User: How can a nanobody grip a surface that mixes charged side chains, exposed backbone and a few rings? The target is RsmD, a 16S rRNA guanine methyltransferase from Micrococcaceae.

Target sequence: MARIIAGTHKGRRIAAVPGTGTRPTSDRVKESLFSRLEGYDALEDAVVVDLFAGSGALGFEALSRGARSLEAVDVAEAAYRTLHRNAELFVQNGLSVHKSQALRYLNSRRGEPIELLFLDPPYTLSEAELEKVLHAASPQLHPGATVVVERDARAPEPAWPPTLRRFHEKSYGSTRIWLAEPQ

Starting nanobody: DVQLVESGGGLVQAGGSLRLSCAASGFTFSDASMYWGRQAPGKGREWVSGIIPDGSWTAYASSVKGRFTISRDNAKNTLYLQMNNLKPEDTALYYCVKFSREYRPGETRGRKYYYWGQGTQVTVSS

Predicted structure:
Amino acid sequence: MARIIAGTHKGRRIAAVPGTGTRPTSDRVKESLFSRLEGYDALEDAVVVDLFAGSGALGFEALSRGARSLEAVDVAEAAYRTLHRNAELFVQNGLSVHKSQALRYLNSRRGEPIELLFLDPPYTLSEAELEKVLHAASPQLHPGATVVVERDARAPEPAWPPTLRRFHEKSYGSTRIWLAEPQ
Amino acid sequence: DVQLVESGGGLVQAGGSLRLSCAASGFTFSDASMYWGRQAPGKGREWVSGIIPDGSWTAYASSVKGRFTISRDNAKNTLYLQMNNLKPEDTALYYCVKFSREYRPGETRGRKYYYWGQGTQVTVSS
């Protein structure tokens, strides 16, 4: 079970997705990432999209820390149900939960420009498929957006579209986090 | 010295139309994504619509989709919002908005920067 680290919902527990073999992002990794995002002014009043949301740990943390809205997306039924349950902790108009493949969701999305984008895909997502998702997201990004990609530490650097530039990366044991921005 | 000057607001009956304009100066308009925002009485500011530099991608808040059309004329440095089938709930001060990422000396990451015009009032009577 994970918890919200800071913000309006600090200390609230969120349910984990049943039956996954994937270890959730630790509180220390979440605290480090979100401290950095706060330093970039990436959270306050941000439009957030979480494309492989799982339990919603990243997206809901962003909402707790002052994001304006969250679109939480996952293809798996178990994740969708968990997202729906955890979303009940947040009473606001800017939160929506979607059962969809990330690429399909992005191809149909015509909403407010994304200011903070989380991509924490399963290990089985290929580098080529990740590249397609990044390309589909690119025209929908606010010029000031932050793109957060979480991968296995052994995975190569994401193949960024020409419109994105990596500005930071850091490893946390078996996990590597990449940060990119529009250029 | 970014300047955004909105015009075209006014009083209109429900079901009517208005076309808003925003004259932009002090930056390279054709390189910037541009947006319309609004603020209704007693409420916070909300995003209405956006358009990328070449105009090929547009997006709308669900409350205005199908009724409002954003456009730009890069030769005239002007942003537009065509508002059709207006409703009383569209009553608000409408703002032209520029967002950008700006790099300052010594910084490795650009800062988000927001420019808002003074706004033009739209009032829709029933």

Expert: It has to replace the water around polar groups with suitable partners while covering the rings. The site is mostly loops, bordered by helices and strands. Every structure and outcome here is computed, with no laboratory measurement behind it. Numbering runs sequentially along each chain, without an antibody scheme.

User: Does R101N/G110E weaken or strengthen association with the target?

Expert: It weakens it greatly, by prediction. In the starting binder's CDR3, Arg101 hydrogen-bonds to the target backbone at Pro143, Gly144 and Ala145 and forms a salt bridge with target Glu181, which binder Gly110 just grazes. The variant has no reliable pose. Asparagine lacks arginine's reach and charge, and the new glutamate may repel Glu181, but their effects cannot be separated.

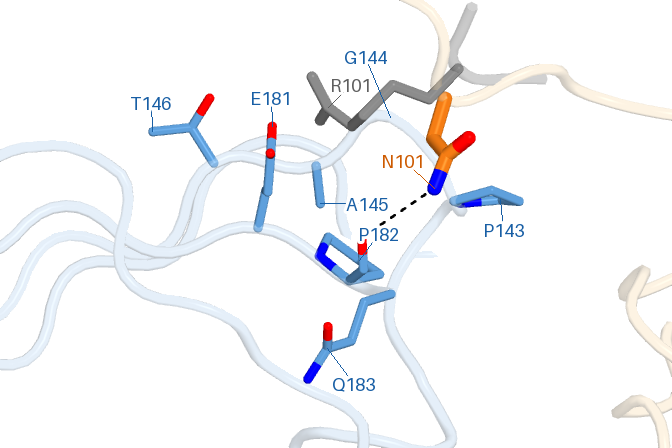
R101N, with the old side chain gray, the new one orange and target residues, including Pro143, Gly144 and Glu181, blue. Here and below, any dashes link polar atoms that lie close in one sampled model; the text follows the consensus of the predictions, so the two can differ.

User: Where does Y35F/S100L belong: stronger binder, weaker binder or no change?

Expert: Weaker binder, as modelled. Binder Tyr35 in CDR1 rests against target Pro113 and Pro143, while Ser100 in CDR3 has no stable contact. Phenylalanine keeps the ring, yet the variant cannot be placed with confidence. Either the missing hydroxyl or leucine's bulk could be responsible.

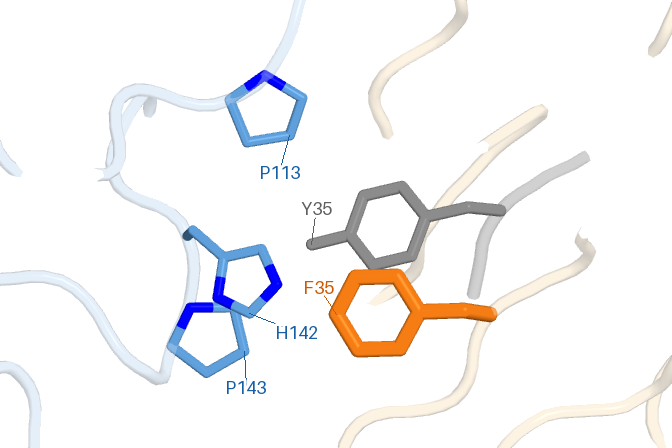
Y35F beside target Pro113, His142 and Pro143.

User: Is Y103W/T108P likely to gain or lose affinity?

Expert: It is predicted to gain, and becomes the current lead. In CDR3, Tyr103 gives up hydrogen bonds to target Arg165 and Glu181, and tryptophan finds no lasting replacement. Thr108 loses its backbone hydrogen bond to Arg165, while proline only brushes target Tyr40. Binder Arg101 also stops packing against Glu181. These contacts do not explain the gain. Proline might steady the loop, but neither mutation appears alone.

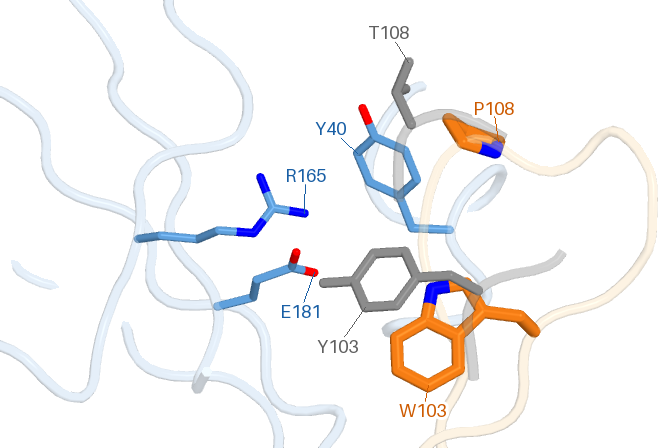
Y103W/T108P with target Tyr40, Arg165 and Glu181.

User: What does adding R109P/Y113V do to affinity?

Expert: It sharply reduces predicted affinity. Binder Arg109, in CDR3, lies against target Tyr40 and Phe167, hydrogen-bonds to Thr146 and the Ala145 backbone, and pairs with Glu181. Binder Tyr113 has no consistent contact. No credible pose remains. Losing the arginine is the obvious suspect, though valine may contribute.

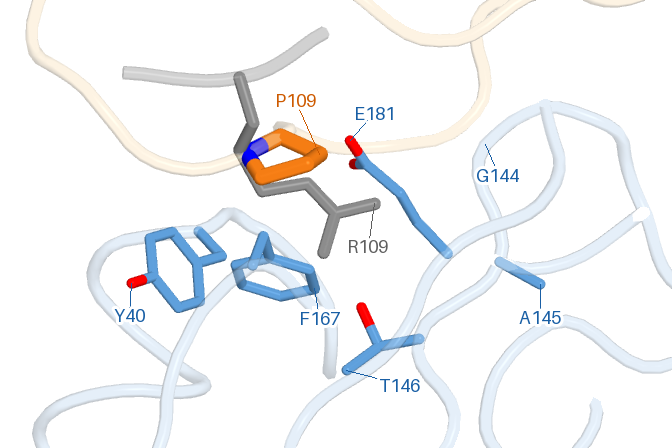
R109P overlaid on the earlier pose, near target Tyr40, Thr146, Phe167 and Glu181.

User: Does Y114F strengthen or weaken the association?

Expert: The prediction is a much weaker association. In the current lead, CDR3 Tyr114 packs against target His142 and hydrogen-bonds to Glu115. Removing only its hydroxyl leaves no dependable pose, perhaps because the ring then sits beside a carboxylate it cannot satisfy.

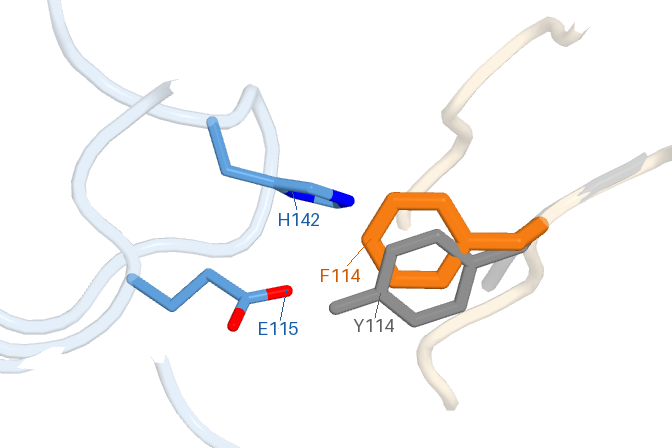
Y114F overlaid on the earlier pose, beside target Glu115 and His142.

User: How would you classify R109P alone?

Expert: As a far weaker binder in the prediction, with no settled pose. This mutation is therefore damaging even without Y113V. Proline cannot supply the salt bridge to target Glu181 or the hydrogen bonds to Ala145 and Thr146, and it may also bend the loop.

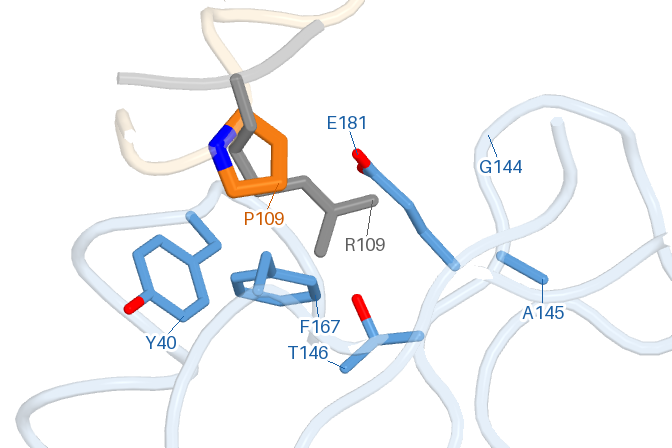
R109P with target Tyr40, Ala145, Thr146, Phe167 and Glu181.

User: Should Y35G gain or lose affinity?

Expert: It is expected to lose a great deal. In the current lead, binder Tyr35 packs against target Pro113, and with glycine the placement becomes uncertain. Aromatic faces suit proline rings, so deleting the side chain probably removes a useful support.

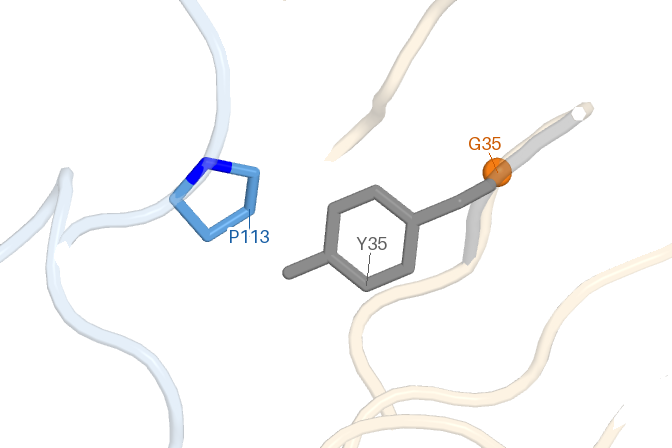
Y35G overlaid on the earlier pose, beside target Pro113.

User: What happens to affinity with R109V?

Expert: Computed affinity falls steeply, and no convincing pose emerges. Valine constrains the backbone less than proline, so the shared problem is probably the missing arginine. A short hydrocarbon branch cannot both cover target Tyr40 and Phe167 and offer a charge to Glu181.

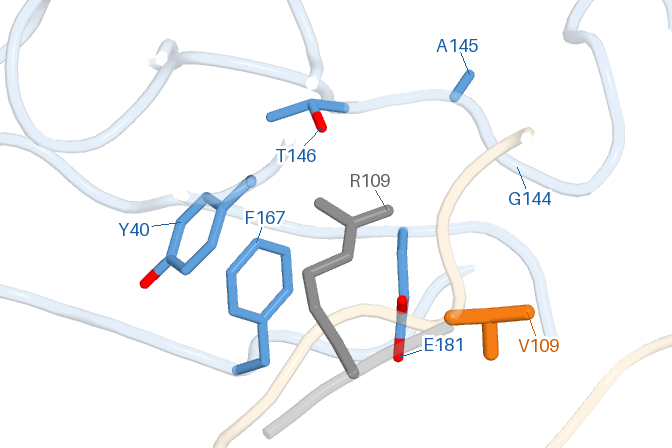
R109V with target Tyr40, Thr146, Phe167 and Glu181.

User: Is the association stronger or weaker with Y35R?

Expert: Much weaker, as modelled. The binder loses its ring against target Pro113 and has no trustworthy pose, even with target Glu112 nearby to attract arginine. Together with the glycine result, this suggests that the position needs ring packing, which length and charge do not replace.

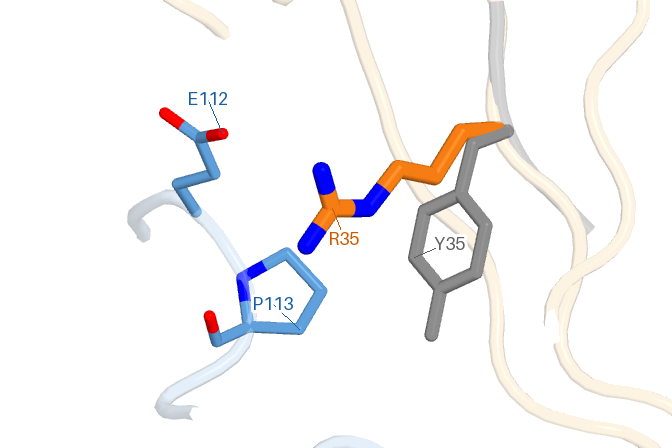
Y35R overlaid on the earlier pose, near target Glu112 and Pro113.

User: Is R101G a stronger binder, a weaker one or unchanged?

Expert: It is predicted to be far weaker, with no well-defined pose. In the current lead, binder Arg101 only packs against target Gly144, which hardly explains so large a loss. Its charge near target Glu181 may still count, or glycine may loosen CDR3.

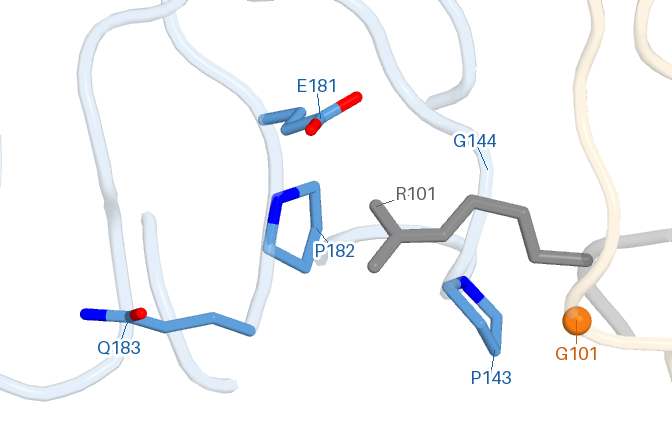
R101G overlaid on the earlier pose, near target Gly144 and Glu181.

User: Would you expect R111E to gain or lose affinity?

Expert: To lose it, according to the prediction. Neither arginine nor glutamate holds a steady target contact from this CDR3 position, so the contacts offer no explanation. The site carries several acidic residues, which could make the charge reversal unfavorable at a distance.

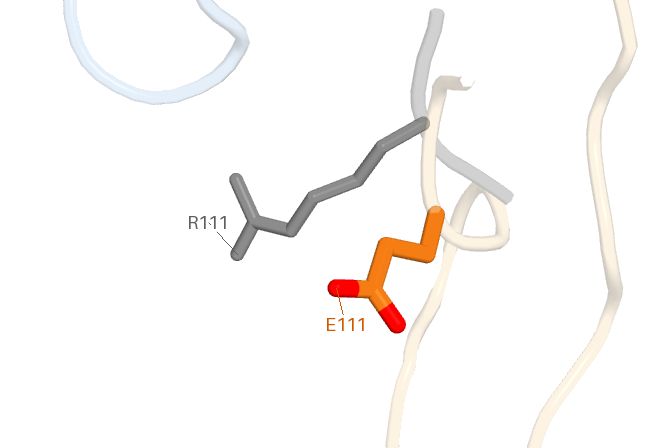
R111E, with the old binder overlaid on the new pose and no target residue close enough to draw.

User: How does F99L/R109P affect affinity?

Expert: It cuts predicted affinity heavily and leaves the pose unresolved. Binder Phe99 in CDR3 loses the ring that lies against target His142 and Pro143, and the Arg109 side chain is gone too. Since R109P alone causes a large loss, leucine's own effect is unknown.

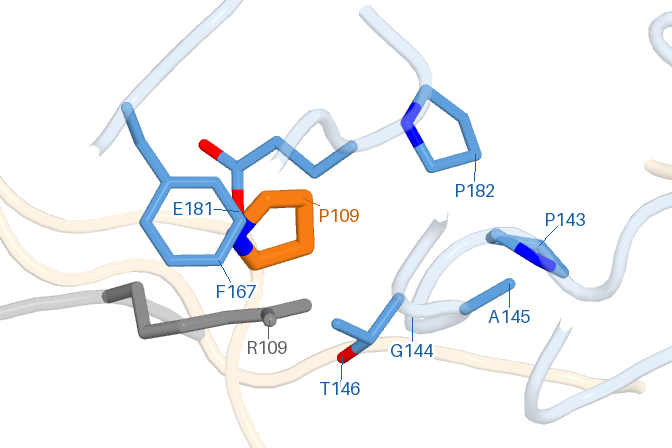
R109P overlaid on the earlier pose, near target Thr146, Phe167 and Glu181.

User: Does Y114S weaken or strengthen the association?

Expert: It greatly strengthens the modelled association and becomes the current lead, keeping Y103W/T108P. Serine has no persistent contact, giving up tyrosine's interactions with target Glu115 and His142. However, binder Lys112 now forms a salt bridge with Glu115, and binder Arg101 packs against Glu181 again, despite approaching the positively charged target Arg165. Removing the ring plausibly makes room for a better charge pair. That fits Y114F too, which keeps the bulk while losing the hydrogen bond.

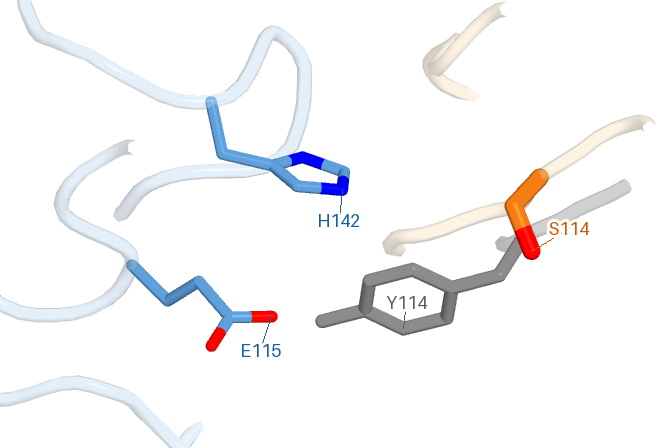
Y114S beside target Glu115 and His142.

User: Which way does Y113L go: stronger, weaker or no change?

Expert: Much weaker, by prediction. CDR3 Tyr113 now grazes target His142, whereas leucine makes no steady contact. Binder Trp57 gains packing against target Pro139, but binder Arg111 loses the hydrogen bond it has in this lead to the target Gly39 backbone. The tyrosine may support the loop's shape more than it grips the target.

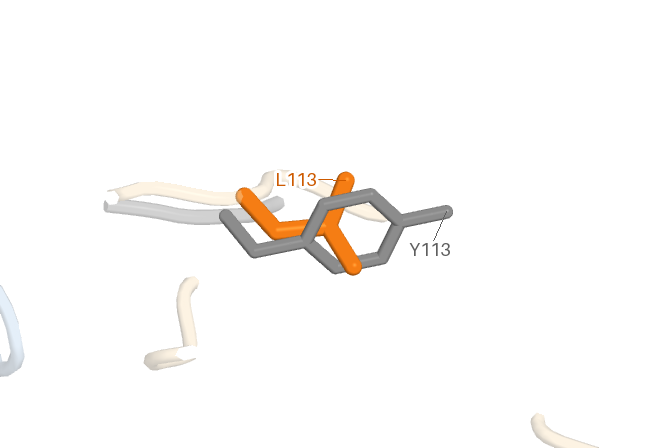
Y113L, with no target residue close enough to draw.

User: On the lead carrying Y114S, is R109P likely to gain or lose affinity?

Expert: A large loss is expected, again without a secure pose. Here binder Arg109 keeps its earlier contacts and also hydrogen-bonds to the target Gly144 backbone. The new salt bridge at Glu115 apparently cannot compensate for removing that network.

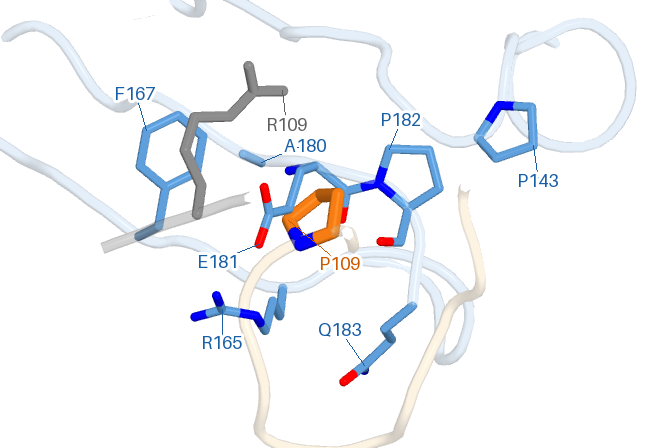
R109P overlaid on the earlier pose, near target Arg165, Phe167 and Glu181.

User: Which design is best overall, and what does this target want?

Expert: Y103W/T108P/Y114S is best, with a confidently modelled interface and much stronger predicted binding than the start.

Final sequence: DVQLVESGGGLVQAGGSLRLSCAASGFTFSDASMYWGRQAPGKGREWVSGIIPDGSWTAYASSVKGRFTISRDNAKNTLYLQMNNLKPEDTALYYCVKFSREWRPGEPRGRKYSYWGQGTQVTVSS

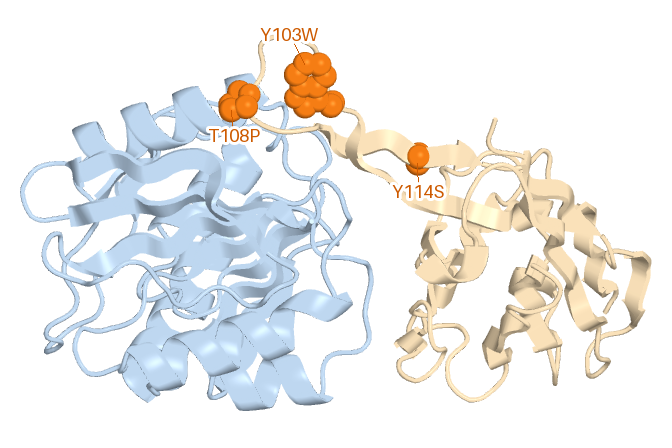
The final complex, with the target pale blue, the binder pale orange and side chains that differ from the start as orange spheres.

The predictions favor long, positively charged CDR3 side chains. Binder Arg109 has the clearest support, joining ring packing and backbone hydrogen bonds to a salt bridge with target Glu181. Binder Arg101 shares that glutamate, Lys112 pairs with target Glu115, and Arg111 reaches target Gly39, Tyr40 and Asp41.

They also favor binder Tyr35 against target Pro113, and Tyr113 within CDR3. Binder Trp47, Trp57 and Phe99 add aromatic packing, though none is changed in isolation. Small, polar serine suits binder position 114, and Trp103 and Pro108 are supported as a pair.

The changes to avoid in the binder are shortening Arg101 or Arg109, reversing the charge at 111, removing the ring at 35 or 113, and placing phenylalanine at 114.